Reading the interface of a minibinder with a DUF538 protein

The starting design is a three-helix minibinder of 82 residues that lays its middle helix across the target, a DUF538 family protein from vascular plants. Every structure and effect described here comes from computation, and none has been confirmed by experiment.

Target: MEKALTKVGSFWISKKAKEEFSNISHDLSNLSDSVEEKAKWVFNKLKGKPQKSLADILREYNLPSGLFPHNVKCYEFEESRGKLIIYLPSTCEVCFKDSSILRYATRVKATLSRGKLTGIEGMKTKVLVWVKVTSVTVESYKSDKIWFTAGVKKSRPKDAYEVPREAIKVEEF

Starting binder: MSEEEEELEKKALARIEKIFERIKEDGKEAKETGSLDRFLMRVVIYMLQFETLAKKLSPENRKKARKRLKEVLKEVFKELLQ

Structure prediction before any mutation:
């Protein structure tokens, strides 16, 4: 009885959410030249946006805020496990002040912990060739270095990554 | 249409099929977990990714791809709303 009542209660709460979903999904299935505007409208209709920007989250974890493109709005962060997933509208790359380049897939996954981004999927950097970046670390708050593991671990100037930069679309990751 | 343009179109179509696969997979996950708001946010970005690729298609293939996207979305939403 109590389990059945809980299921019914969950159904009624889900019914309101399903109503919103149905209205939004109908709008999305009627594609138009204003897909970006519909995306923004849908994003605002979903309950509460993350109050913090991705840049602010990175800063709180002692990582440079420019590790990802400017104005990333679609991401998921599960704080208890540090699971970070970032969604981008296209494969893209950013050129940094030190002339290094980071290339991003349309979905980037990583584990975020203090000073560390580990288990990275969907990030590459150009050495002689494009190499997958598996981790990014800053050893301490006072460090002026940021360490990229892309096959081998090598440092770069942290200040090159402090400010988010505009990404350029690329054809391939 | 040049040979190079045909190759770019083939790659765009293949990537579009991957987007459809992701929509279907995430729809199944959303049905199992009840996380409809998370799924909807992902669908929004998938549609933006679709539009970026669709611009590389001929008008005929773009129309077909958009029709296919509508069919995929309708099928997934129908399953979720049952």
């Amino acid at each position: 009885m109590e389990k059945a009542l809980t299921k019914v209660g969950s159904f009624w709460i889900s019914k309101k959410a399903k109503e919103e979903f149905s209205n939004i999904s109908h709008d999305l299935s009627n594609l138009s030249d204003s897909v970006e505007e519909k995306a923004k409208w849908v994003f605002n209709k979903l309950k509460g946006k993350p109050q913090k920007s991705l840049a602010d989250i990175l800063r709180e974890y002692n990582l440079p805020s420019g590790l990802f493109p400017h104005n990333v709005k679609c991401y998921e962060f599960e704080e208890s496990r540090g699971k970070l997933i970032i969604y981008l509208p296209s494969t893209c790359e950013v050129c940094f002040k030190d002339s290094s380049i980071l290339r991003y897939a349309t979905r980037v996954k990583a584990t975020l912990s203090r000073g560390k981004l580990t288990g990275i999927e969907g990030m590459k950097t150009k050495v002689l060739v494009w190499v997958k970046v598996t981790s990014v670390t800053v050893e301490s708050y006072k460090s002026d270095k940021i360490w990229f593991t892309a096959g081998v671990k090598k440092s770069r100037p942290k200040d090159a990554y402090e400010v988010p930069r505009e990404a350029i679309k690329v054809e391939e990751f | 249409m040049s040979e190079e343009e045909e190759e770019l179109e083939k790659k765009a179509l293949a990537r579009i099929e991957k987007i459809f696969e992701r929509i279907k997979e995430d729809g199944k996950e959303a049905k199992e977990t009840g996380s409809l708001d998370r799924f909807l946010m992902r669908v929004v970005i998938y549609m933006l990714q679709f539009e970026t690729l669709a611009k590389k298609l001929s008008p005929e293939n773009r129309k077909k791809a958009r029709k296919r996207l509508k069919e995929v979305l309708k099928e997934v939403f129908k399953e979720l709303l049952q």

On binder helix 2, L40, V44, M47 and L48 meet a largely hydrophobic helical surface of the target, R42 pairs with target E76, and Q49 hydrogen bonds to the backbone of target L88. Helix 3 covers target F21 and L31, while helix 1 reaches target E171 and E172.

Each mutant is compared with the reference, the best design so far. Edited residues always belong to the binder, and the residues they touch belong to the target.

We begin with K11Q/M47F/L48M. K11 forms a salt bridge with E172, M47 rests against L28 and L31, and L48 against E36 and A39. The modelled interface deteriorates sharply, and the binder finds no reliable placement. Removing a charge pair while reshaping two hydrophobic contacts may be too much, but the effects cannot be separated.

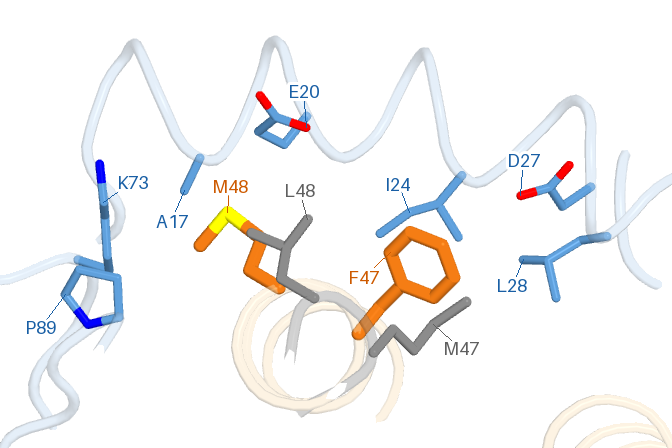
Binder edits M47F and L48M with target I24, L28 and P89; in close-ups, old side chains are gray, new ones orange and target residues blue. Each close-up shows one of several predicted models, with close polar atoms joined by dashes; some don't hold up in repeat predictions, and the text doesn't count them.

T52Y replaces a helix 2 threonine that only grazes P89, S90 and K169. This edit is expected to enhance affinity, and the mutant becomes the reference. The tyrosine lies against S90 and K169, probably because its ring spans a gap that threonine cannot. The binder also shifts, changing some contacts elsewhere.

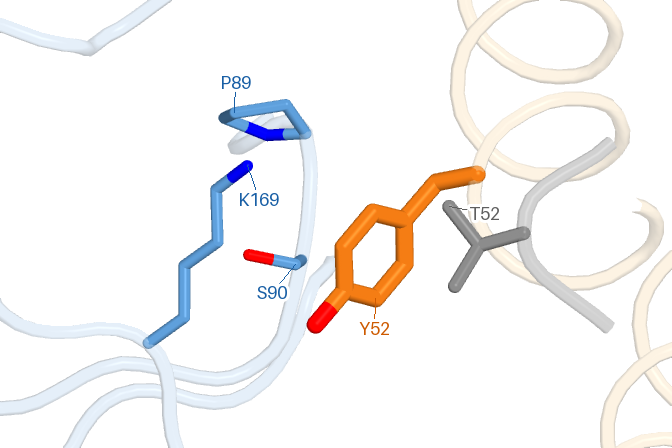
T52Y with target P89, S90 and K169.

In V43R/V44F/K70A, V44 starts among I13, F21 and F43, while V43 brushes V35 and K70 skims the stretch from L28 to L31. The result is a large predicted loss. The binder moves, R43 pairs with E20 and D27, F44 meets A39 and V42, and A70 makes little contact. The new salt bridges may not repay the disturbed packing.

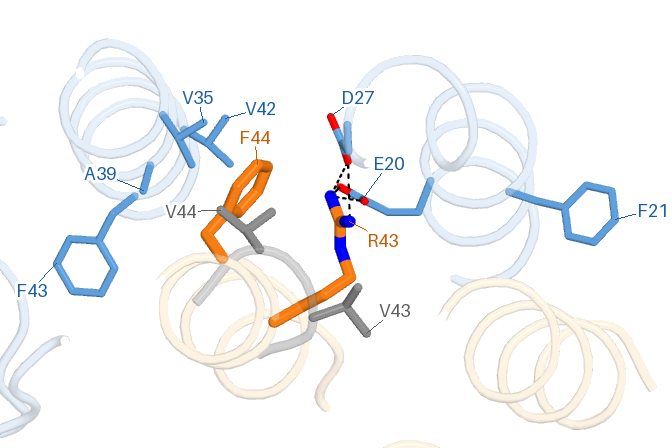
V43R and V44F with target E20, D27, A39 and V42.

R38Q/I45V alters an arginine that leans on E76 and an isoleucine touching I13, K73, C74 and Y87. The pair is predicted to stabilize the complex and is carried forward. Q38 adds a hydrogen bond to E76, and the smaller V45 retains C74 and Y87. Either a better polar fit or relief of crowding could be responsible.

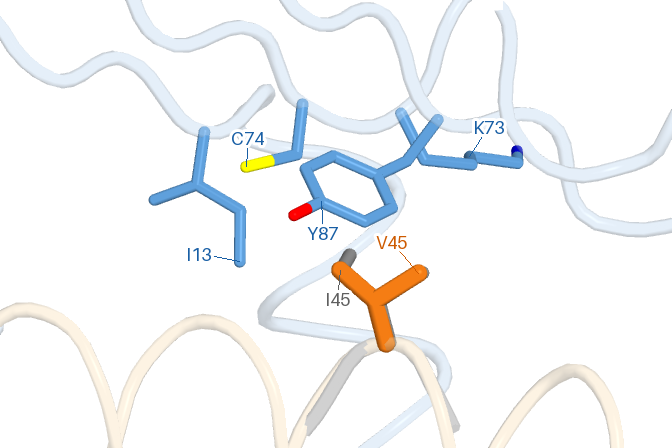
I45V with target I13, K73, C74 and Y87.

Next comes L48Y/E51Q/K56M. In the present reference, L48 contacts A17, E20, F21 and I24, E51 touches I24, and K56 pairs with E171. These edits are expected to hurt considerably. Y48 now sits by K16, E20, K73 and P89, Q51 scarcely reaches E20, and M56 has no lasting partner. Both the lost salt bridge and the displaced hydrophobic contact are plausible causes.

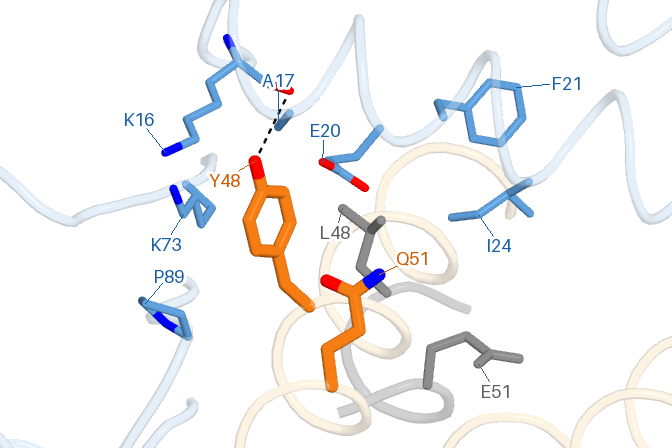
L48Y and E51Q with target K16, E20, I24 and P89.

V44A trims the valine that touches I13, F21 and F43. Predicted affinity is essentially unchanged, so the reference stays. The binder resettles with A44 against A39, V42 and F43, and binder L36 and F39 reach target F21. New contacts seem to balance those given up.

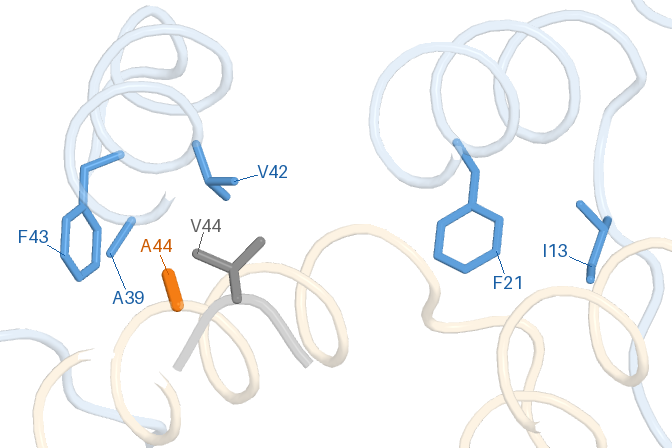
V44A with target F21, A39, V42 and F43.

Consider D37N/L40I/Y52K. D37 lies against W41 and V42 and pairs with K45, L40 touches K38 and V42, and Y52 covers S90 and K169. The mutant is predicted to destabilize the complex. N37 keeps only V42, I40 adds A39, and K52 touches just P89. Losing a salt bridge and the useful tyrosine probably matters, and a lysine may be unwelcome near target K169.

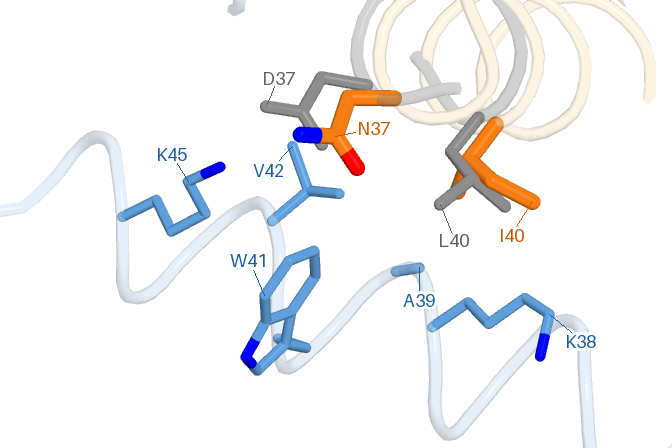
D37N and L40I with target K38, W41, V42 and K45.

L73Y changes a helix 3 leucine that rests on L31. Predicted affinity falls steeply. The tyrosine makes only glancing contact with L28, and the binder shifts, breaking the salt bridge from its D37 to target K45. The larger ring likely does not fit the space that leucine occupies.

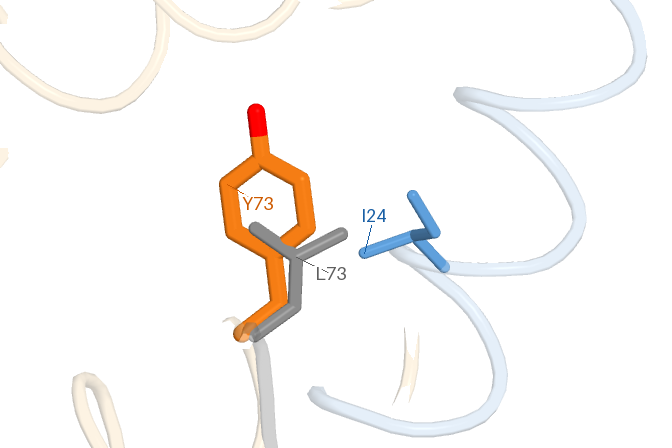
L73Y with target I24, the old binder laid onto the new pose.

F77Q puts an amide in place of a helix 3 ring that contacts V35 and K38. The edit is expected to reduce affinity. Q77 ends up beside F21 and S22 in a shifted pose, again without the salt bridge from binder D37 to target K45. A polar side chain is probably a poor substitute on this largely hydrophobic surface.

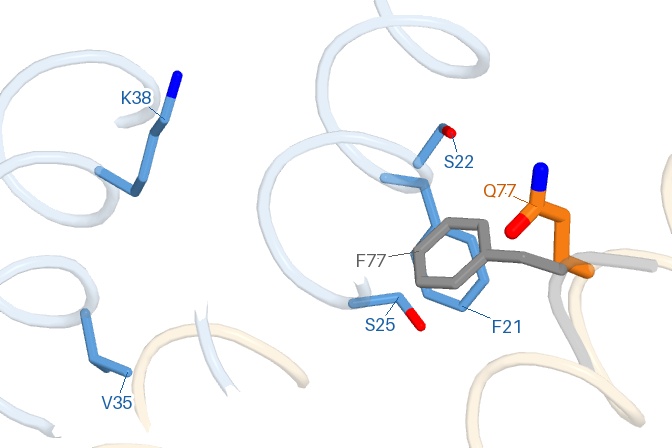
F77Q with target F21, S22, V35 and K38.

V44A returns in V44A/L53Q/R66K. V44 touches I13, F21 and F43, L53 has no regular partner, and R66, on helix 3, touches L28. The modelled interface improves, making this the new reference. The binder shifts, A44 meets A39, V42 and F43, and binder D37 trades target K45 for K49. Q53 still has no steady contact, but K66 hydrogen bonds to the backbone of L31 and D33 and lies along L31 and V35. Since V44A alone was neutral, the gain likely involves the other edits. K66 is an attractive explanation, though it is not tested alone.

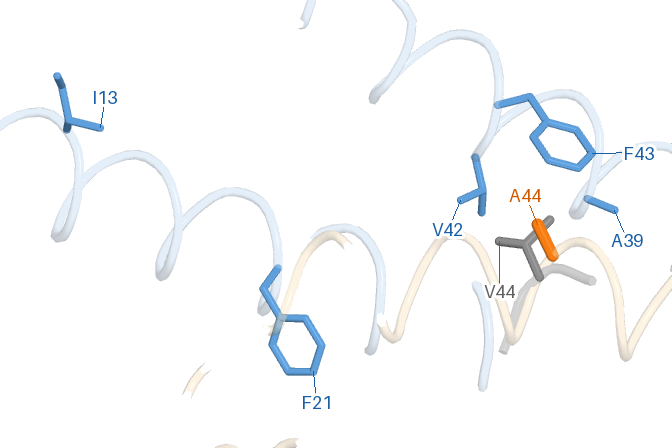
V44A with target I13, A39, V42 and F43.

K56V/K74H replaces two lysines, K56 paired with E171 and K74 resting on S29. We see a predicted loss. V56 has no consistent contact, and H74 hardly reaches S29. As with K56M, the salt bridge disappears, which suggests that it contributes, although both mutants carry other edits.

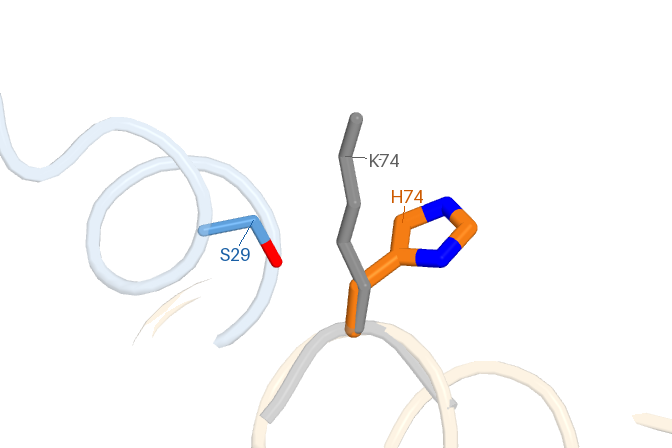
K74H with target S29.

In L40D/F50L/K70P, the old residues touch F21 and I24 (L40), V35 (F50) and S29 (K70). The combination is expected to hurt. The binder moves, leaving D40 by L46, L50 without a steady partner and P70 against S25 and L28. A charge in a hydrophobic patch and a proline in a helix are both likely liabilities.

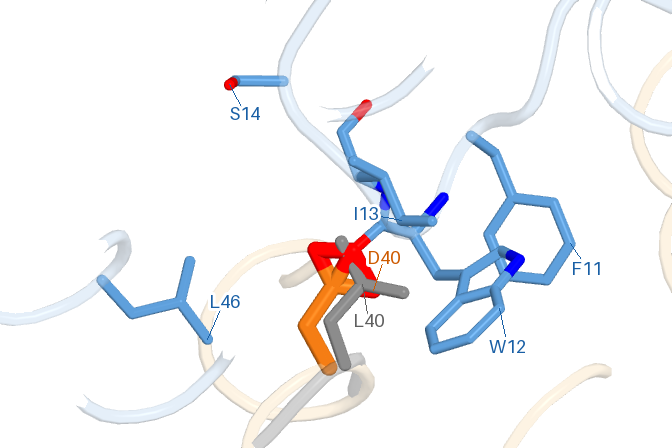
L40D with target F11, W12, I13 and L46, the old binder laid onto the new pose.

L40M changes only the leucine against F21 and I24. Here the modelled interface deteriorates. Methionine keeps F21 and reaches A39 and V42, but leaves I24, and binder D37 loses its salt bridge to target K49. Hydrophobicity alone appears insufficient, and leucine's shape may suit the site better.

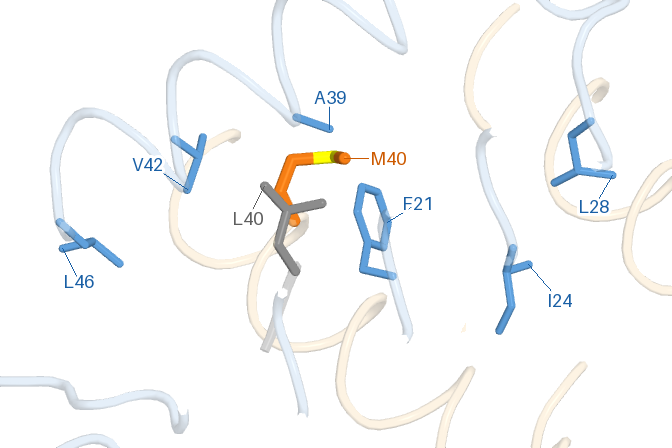
L40M with target F21, I24, A39 and V42.

Now take L36K/Q49Y/K70E. L36 touches F21, Q49 bonds to the L88 backbone while contacting P89 and T106, and K70 lies on S29. A large predicted loss follows. No trustworthy arrangement emerges, so new contacts cannot be read. Placing a charge beside F21 or removing the amide that bonds to L88 could each contribute.

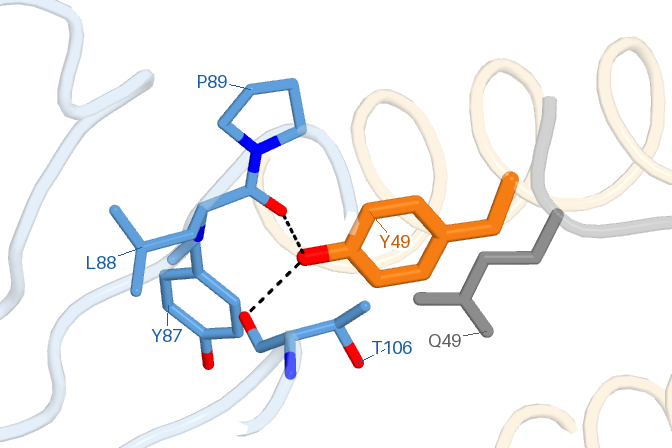
Q49Y with target Y87, L88, P89 and T106.

K70Q swaps the lysine on S29 for a neutral amide. It is expected neither to help nor to hurt, and is not kept. Q70 hydrogen bonds to the S29 backbone and also touches L31, yet these additions bring no evident benefit. The positive charge seems dispensable here.

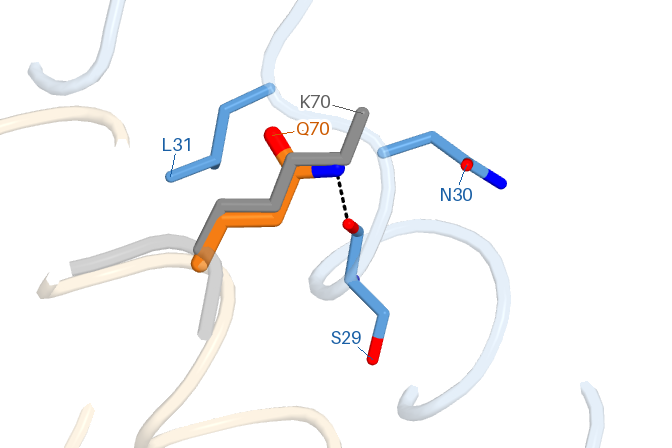
K70Q with target S29, N30 and L31.

L36D/Q49S/E51Q edits the leucine on F21, the glutamine bonded to L88, and a glutamate that only skirts V35 and E36. It is predicted to destabilize the complex severely, and the binder's position becomes uncertain. Serine may be too short to reach the L88 backbone, and aspartate is a poor partner for an aromatic ring. Positions 36 and 49 have now changed together twice, so their effects remain entangled.

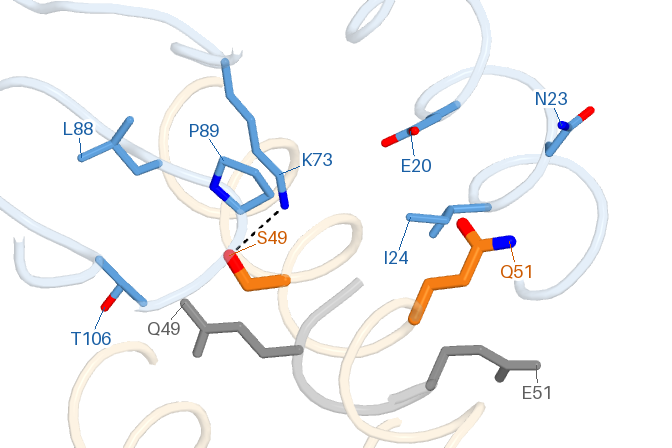
Q49S and E51Q with target I24, L88, P89 and T106.

The best design overall carries R38Q/V44A/I45V/T52Y/L53Q/R66K. Its interface is modelled with confidence and represents a large predicted gain over the start.

Final binder: MSEEEEELEKKALARIEKIFERIKEDGKEAKETGSLDQFLMRVAVYMLQFEYQAKKLSPENRKKAKKRLKEVLKEVFKELLQ

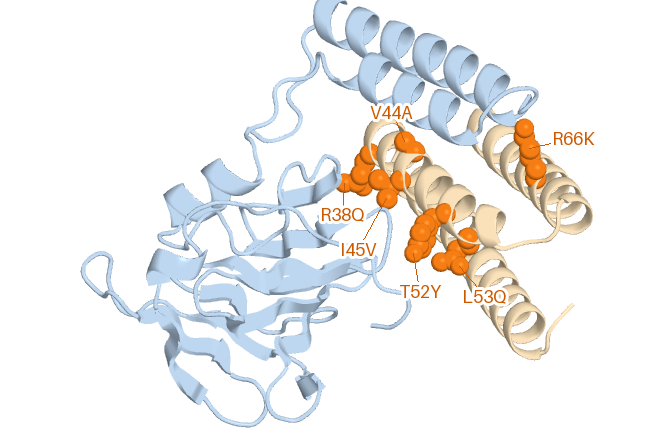
The final complex, with the target pale blue, the binder pale orange and side chains that differ from the start as orange spheres.

The predictions favor a well-fitted hydrophobic center. Binder L36, L40, F77, L80 and L81 gather around target F21, while M47 and L48 cover the target helix around A39. Single edits support leucine at binder positions 40 and 73 and phenylalanine over glutamine at 77. Small side chains serve at 44 and 45, next to target F43. At the edge, tyrosine at 52 against target S90 and K169 is the one gain traced to a single edit.

Around this center, the favored design keeps polar anchors, though their individual worth is less certain. Binder Q49 and K66 bond to target backbone, D37 pairs with target K49, and R42 with target E76. Binder K11, R15 and K56 supply positive charge to target E171 and E172. The predictions argue against tyrosine at binder position 73 and, more tentatively, against bulky rings at 44 and 48, charges at 36 and 40, and edits that remove these anchors.